# Fitting a nanobody to austinoid biosynthesis cluster protein S

This site on austinoid biosynthesis cluster protein S, from Aspergillus, mixes greasy side chains with charged groups and exposed backbone. A binder has to cover the nonpolar patches without stranding polar atoms that would otherwise bond to water.

Target sequence (possibly a single domain): MSIRERLLATVSRYIAAYNEFDPSAMKTVRTVSCLTHGIAPTCKFTQSVEEHTKHMMLSRGVFRSVNASIVDDGTTVVDEGSRKVVVKVKLRCETIVGPYENEAMFIMAMDEEGTLVDGIFQFLDTACFRQFQGRLEEAHVSRD

Starting nanobody: EVQLVESGGGLVQAGGSLRLSCVASGITVRTSLMAWYRQPPGNERDWVATILSKNTEYADSVKGRFTVSRDNAKNTLYLQMNSLEPEDTATYYCWDYKNDIWGQGTLVTVSS

Numbering runs sequentially along each chain, with no antibody scheme. All structures and effects on binding here are computed, not measured. Each variant is compared with the working design, the best so far, and its mutations are kept only if it does better.

## CDR1 and CDR3 along the target's helices

Q: The binder's S32, in CDR1, grazes target H140. Does S32N represent a predicted improvement in binding?

A: No, it is neither better nor worse. N32 has no steady contact, and the binder loses L33's backbone hydrogen bond to target H140 and Y97's packing on target V62, apparently at little cost.

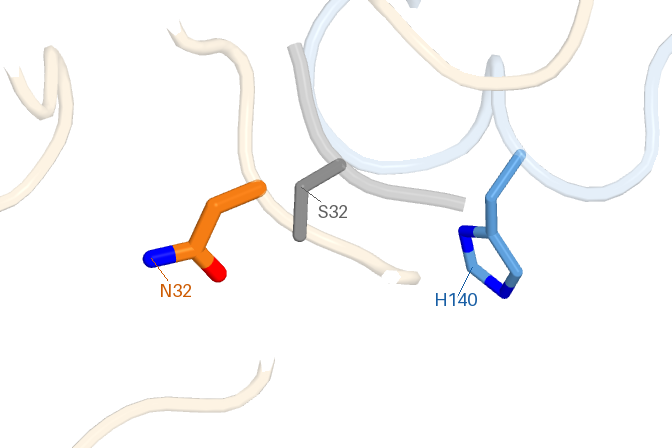
S32N near target H140, with the old side chain gray, the new one orange and target residues blue. Dashes in these pictures mark polar contacts in a single prediction; the text follows the consensus of the predictions, so the two can differ.

Q: Binder T31 hydrogen-bonds to the backbone of target H140, and K98, in CDR3, packs against that histidine. Do T31Y and K98H together reduce predicted affinity?

A: Yes, they reduce it, and no reliable pose emerges. Two new rings may crowd the histidine, but neither can be blamed individually.

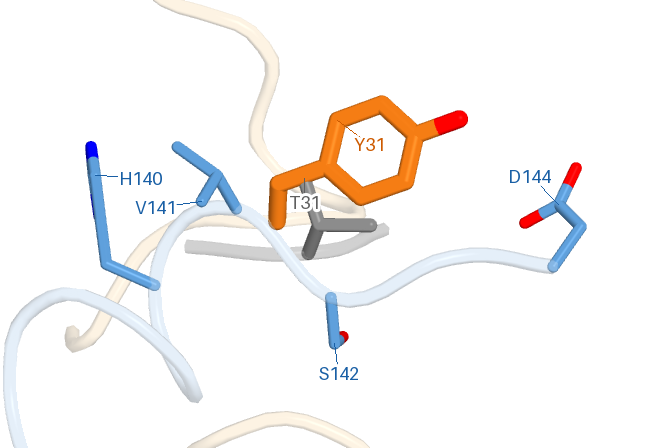
T31Y beside target H140, V141, S142 and D144.

Q: Binder D96, in CDR3, has no lasting target contact. Suppose D96L were introduced: what would happen to predicted binding?

A: Probably little change. L96 also stays out of contact. Binder L33 gains packing on target L136, perhaps offsetting CDR1's lost contacts with target H140 and D144.

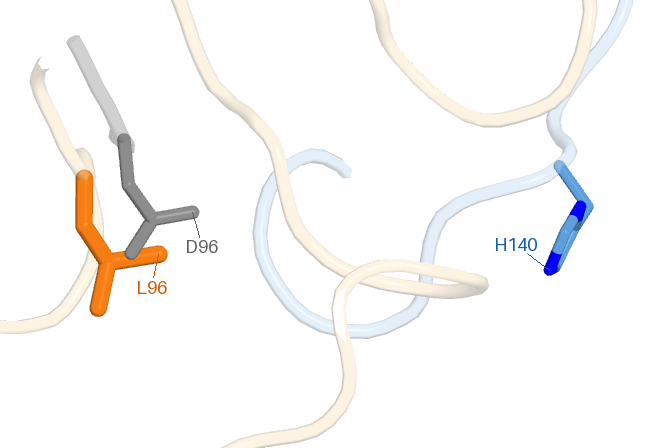
D96L, shown with target H140.

Q: Binder L33 hydrogen-bonds through its backbone to target H140, while E57, in CDR2, packs on target R64 and I96 and forms a salt bridge with R64. After L33N and E57Q, is the binder predicted to attach better?

A: No, far less well, with no dependable pose. The pair removes a nonpolar side chain and a charge, and either loss could matter.

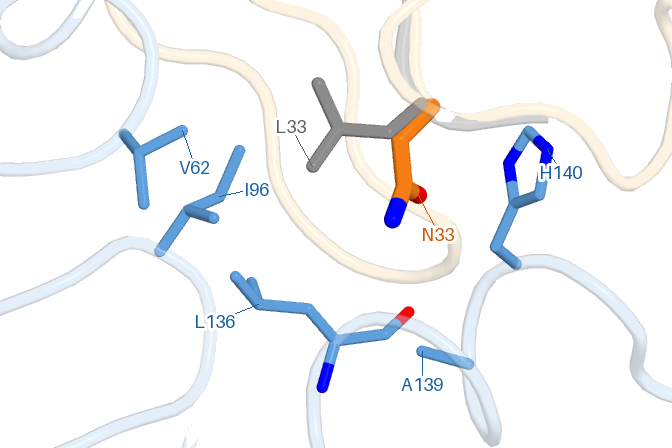
L33N, laid onto the earlier pose, among target V62, I96, L136, A139 and H140.

Q: Binder Y97, in CDR3, rests against target V62 and L136. Going by the predictions, should Y97L be avoided?

A: Yes, predicted binding drops sharply and the pose becomes uncertain. Leucine looks a natural partner for these greasy residues, so its branched shape may be the problem.

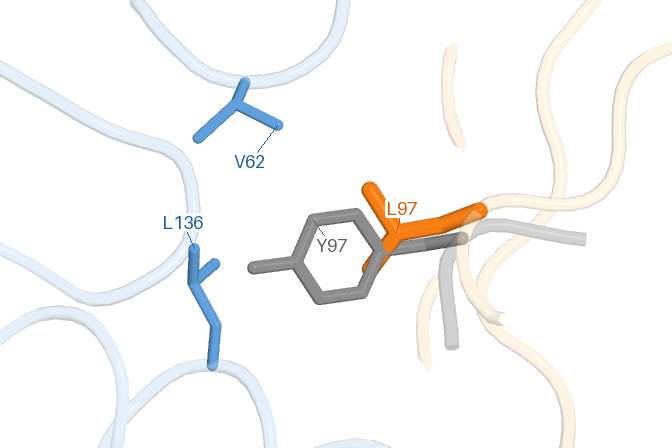
Y97L beside target V62 and L136.

Q: Binder T31 and L33 both hydrogen-bond to target H140. Does combining T31E and L33S improve predicted binding?

A: No, it is a large regression, without a trustworthy pose. Glutamate might be repelled by target D144, or serine might leave a gap near the nonpolar patch.

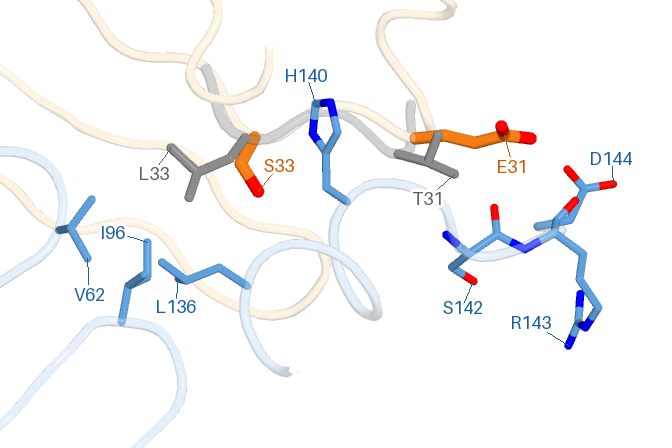
T31E and L33S, laid onto the earlier pose, near target V62, L136, H140 and D144.

Q: Binder K98 lies against target H140. Does K98E reduce predicted affinity?

A: Yes, greatly, and the binder finds no settled position. This stretch of the target includes acidic E137, E138 and D144, so reversing the charge plausibly brings repulsion.

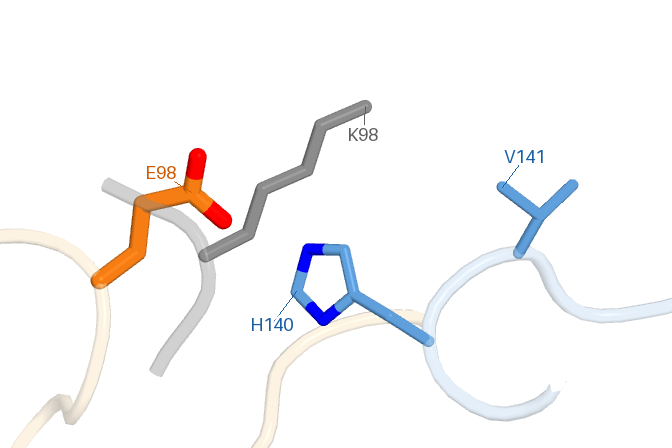
K98E beside target H140 and V141.

Q: Suppose binder Y97, which covers target V62 and L136, were changed by Y97K. What would happen to predicted binding?

A: It would likely improve, and Y97K enters the working design. K97 only brushes target V62, and the binder loses T31's and T50's hydrogen bonds and R45's packing on target M57. These contacts do not explain the gain, though flexible, charged lysine may suit a partly exposed spot better than leucine does.

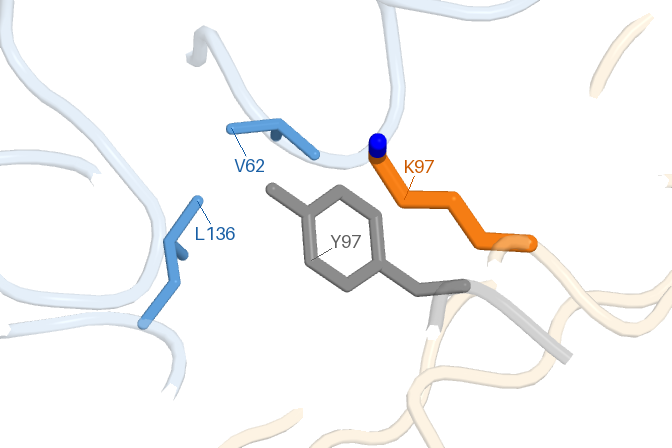
Y97K beside target V62 and L136.

## CDR2 and CDR1 around target I96 and H140

Q: Binder T50, in CDR2, packs on target G61. After T50S, is the binder expected to attach better?

A: No, it attaches less well in the prediction. S50 hydrogen-bonds to the backbone of target G61, and binder K97 packs on target V62, but the packing at G61 goes. Threonine's methyl probably fills space that glycine leaves open.

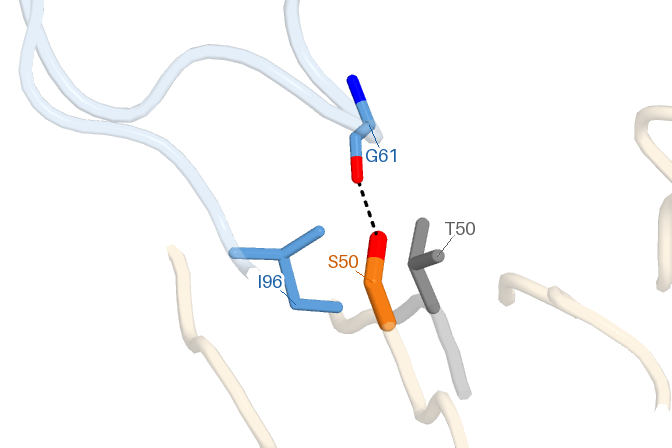
T50S beside target G61 and I96.

Q: Binder R30, in CDR1, forms a salt bridge with target D144, and E57 now only packs on target R64 and I96. Should the pair R30D and E57M be avoided?

A: No, it boosts predicted binding, and both mutations are carried forward. D30 merely skims target H140, while the new methionine spans target G61, V62, R64 and I96. Binder T50 regains its hydrogen bond and K97 packs on target V62. Wider nonpolar coverage could explain the gain, though this variant cannot separate the two mutations.

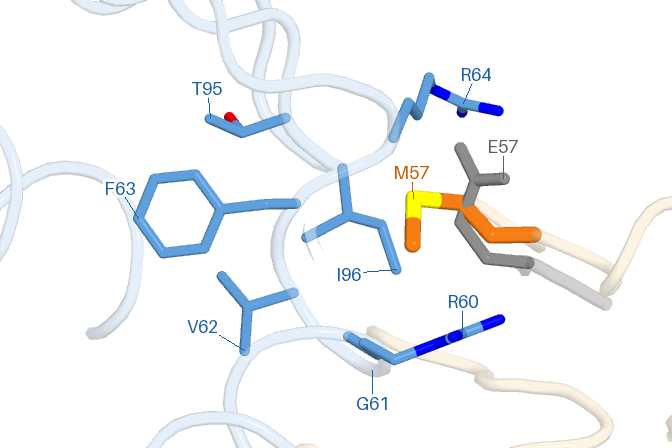
E57M beside target G61, V62, R64 and I96.

Q: Binder M57 lies across target G61, V62, R64 and I96. Does M57Y represent a predicted improvement?

A: No, a large regression. Y57 keeps only target I96, packing on it and bonding to its backbone. Binder T50 loses its packing and N55 its hydrogen bond, although binder E44 gains a salt bridge with target K27. The rigid ring seems to disturb the fit of CDR2.

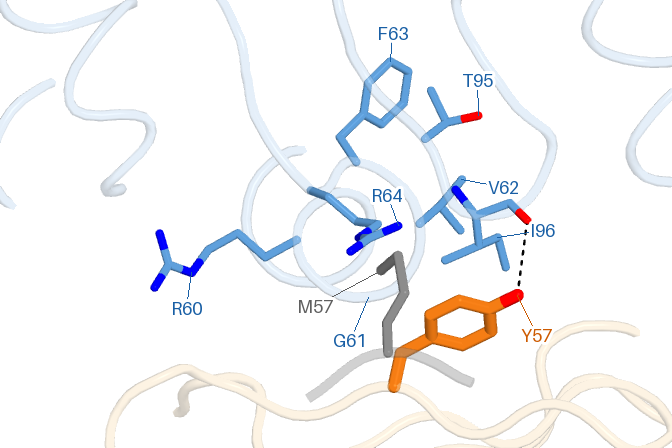
M57Y beside target G61, V62, R64 and I96.

Q: Binder T31 makes a backbone hydrogen bond to target H140, and binder M57 covers the patch from target G61 to I96. Do T31N and M57I reduce predicted affinity?

A: Yes, sharply. N31 keeps the bond, and I57 retains target V62, R64 and I96 but misses G61. Binder E44 pairs with target K27, while binder K54 approaches the like-charged target R143. Repulsion or isoleucine's shorter reach may contribute, but neither mutation is isolated.

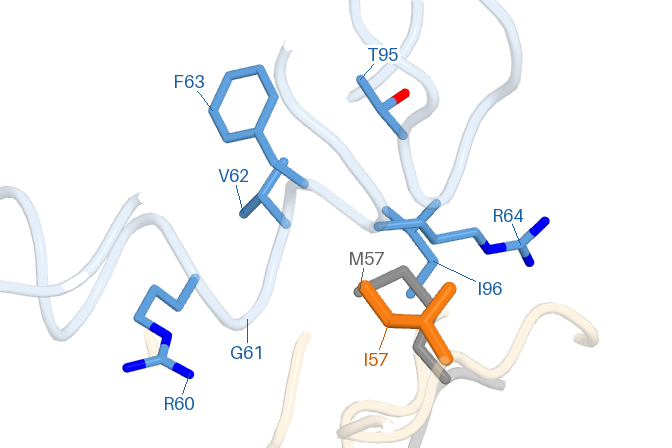
M57I beside target G61, V62, R64 and I96.

Q: Binder T50 bonds to target G61 and, like binder M57, packs on target G61 and I96. Suppose T50Q and M57N were introduced: what is predicted for binding?

A: It would probably weaken greatly, and no convincing pose appears. Two polar amides may be poor cover for this largely nonpolar patch.

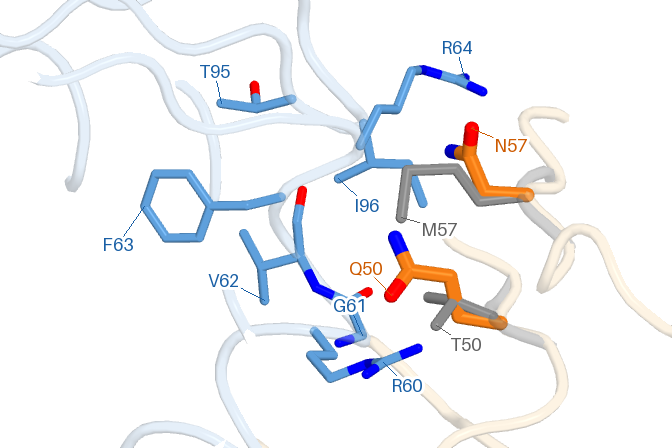
T50Q and M57N, laid onto the earlier pose, near target G61, V62, R64 and I96.

Q: Binder D30 grazes target H140, and L52, in CDR2, packs on target I96, A139 and H140. After D30T and L52F, is attachment predicted to be better?

A: No, about as before. T30 has no steady contact, F52 packs on target V97, L136 and A139, and binder T31 loses its backbone bond. One set of greasy contacts seems to substitute for another.

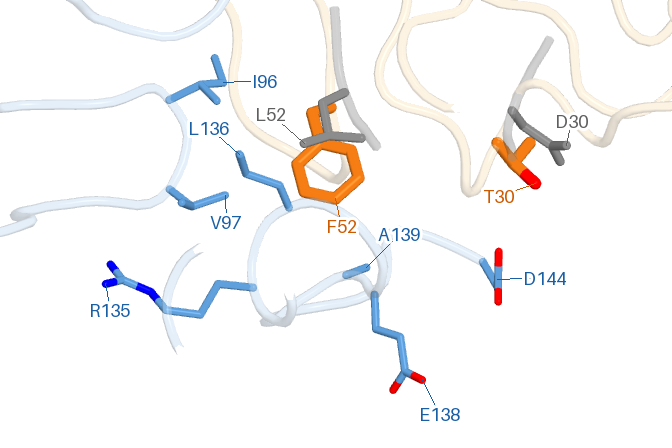
L52F and D30T, shown with target I96, V97, L136, A139 and D144.

Q: Binder D30 still only skims target H140. Should D30R, which restores the starting residue, be avoided?

A: No, it boosts predicted binding and joins the working design. R30 also just grazes H140, without its old salt bridge. Binder Y37 gains a hydrogen bond to target G61, and S53 replaces L52 against target H140. A positive charge may better suit the target's acidic tail. With R30 back, the earlier paired gain can be credited to E57M.

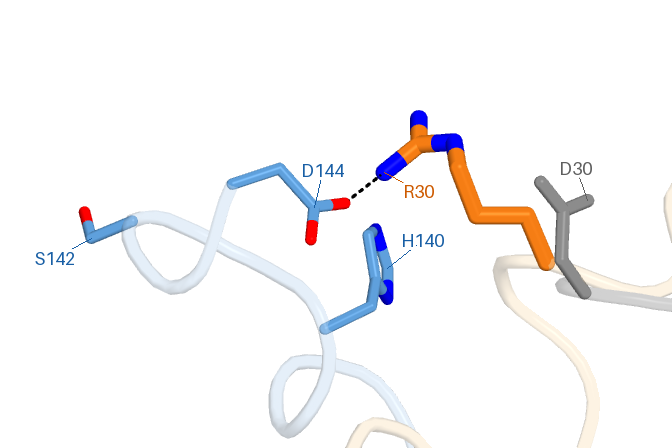
D30R near target H140, S142 and D144.

## The nonpolar patches and their rim

Q: Binder L33 now lightly touches target G61, V62, I96 and L136. Does L33Y improve predicted binding?

A: No, it is a large regression, with no reliable pose. Light contact need not mean spare room, and tyrosine is probably too bulky here.

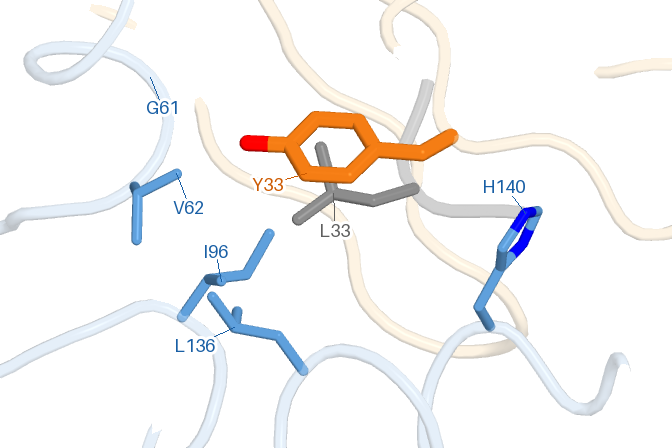
L33Y among target G61, V62, I96, L136 and H140.

Q: Binder D100, in CDR3, brushes target K54 and L58. Does D100Y reduce predicted affinity?

A: Yes, it reduces it. Y100 packs on target L58, but binder Y37 loses its hydrogen bond to target M57, and R45 its packing there. The ring may gain its contact by shifting the framework.

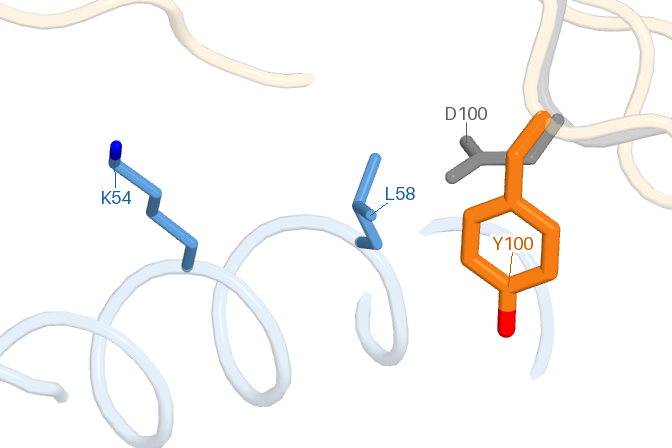
D100Y beside target K54 and L58.

Q: Binder L52 packs on target I96, L136 and A139, while T56, also in CDR2, grazes target R64 and I96. Suppose L52R and T56I were introduced: what is expected of binding?

A: It would probably weaken severely, leaving the pose unresolved. Burying arginine's charge among nonpolar residues is a plausible cause, though T56I may share responsibility.

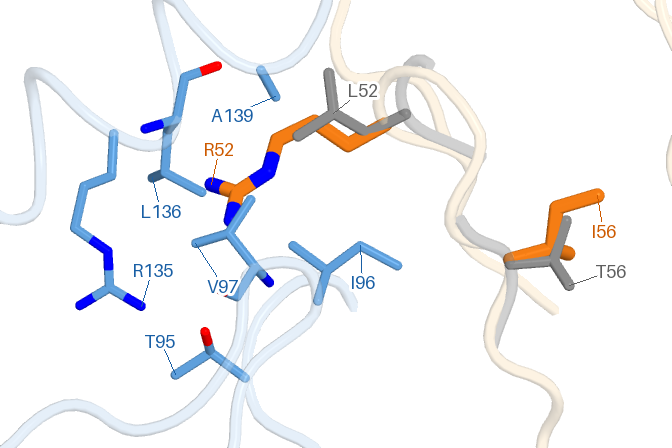
L52R and T56I, laid onto the earlier pose, near target I96, V97, L136 and A139.

## The interface as a whole

The best design differs from the start only by E57M and Y97K. It is predicted to bind far better, with a confidently modelled interface.

Final sequence: EVQLVESGGGLVQAGGSLRLSCVASGITVRTSLMAWYRQPPGNERDWVATILSKNTMYADSVKGRFTVSRDNAKNTLYLQMNSLEPEDTATYYCWDKKNDIWGQGTLVTVSS

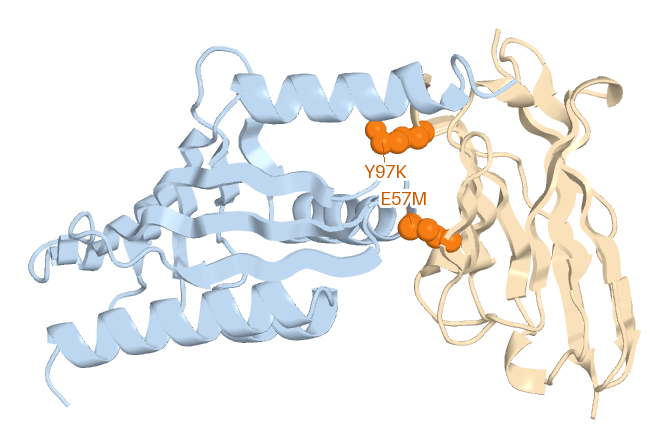
The final complex, target pale blue and binder pale orange, with side chains that differ from the start as orange spheres.

The predictions favor a framework that grips the target's helix from M57 to G61. Binder Y37 hydrogen-bonds to its backbone, R45, W47, W95 and W102 pack against it, and D46 pairs with target R60. Of these binder positions, none is tested by mutation.

Around target G61, V62 and I96, they favor close-fitting side chains on the binder: threonine at 50, flexible methionine at 57 and leucine at 33. Binder position 52 suits a nonpolar residue facing target L136 and A139, while S53 and N55 supply hydrogen bonds to the target's backbone. Positive side chains fare best at binder positions 30, 97 and 98.

The predictions argue against tyrosine at binder positions 33, 57 and 100, leucine at 97, serine at 50, and acids at 30 and 98. Paired mutations also suggest, less firmly, keeping new polar groups away from the target's nonpolar patch.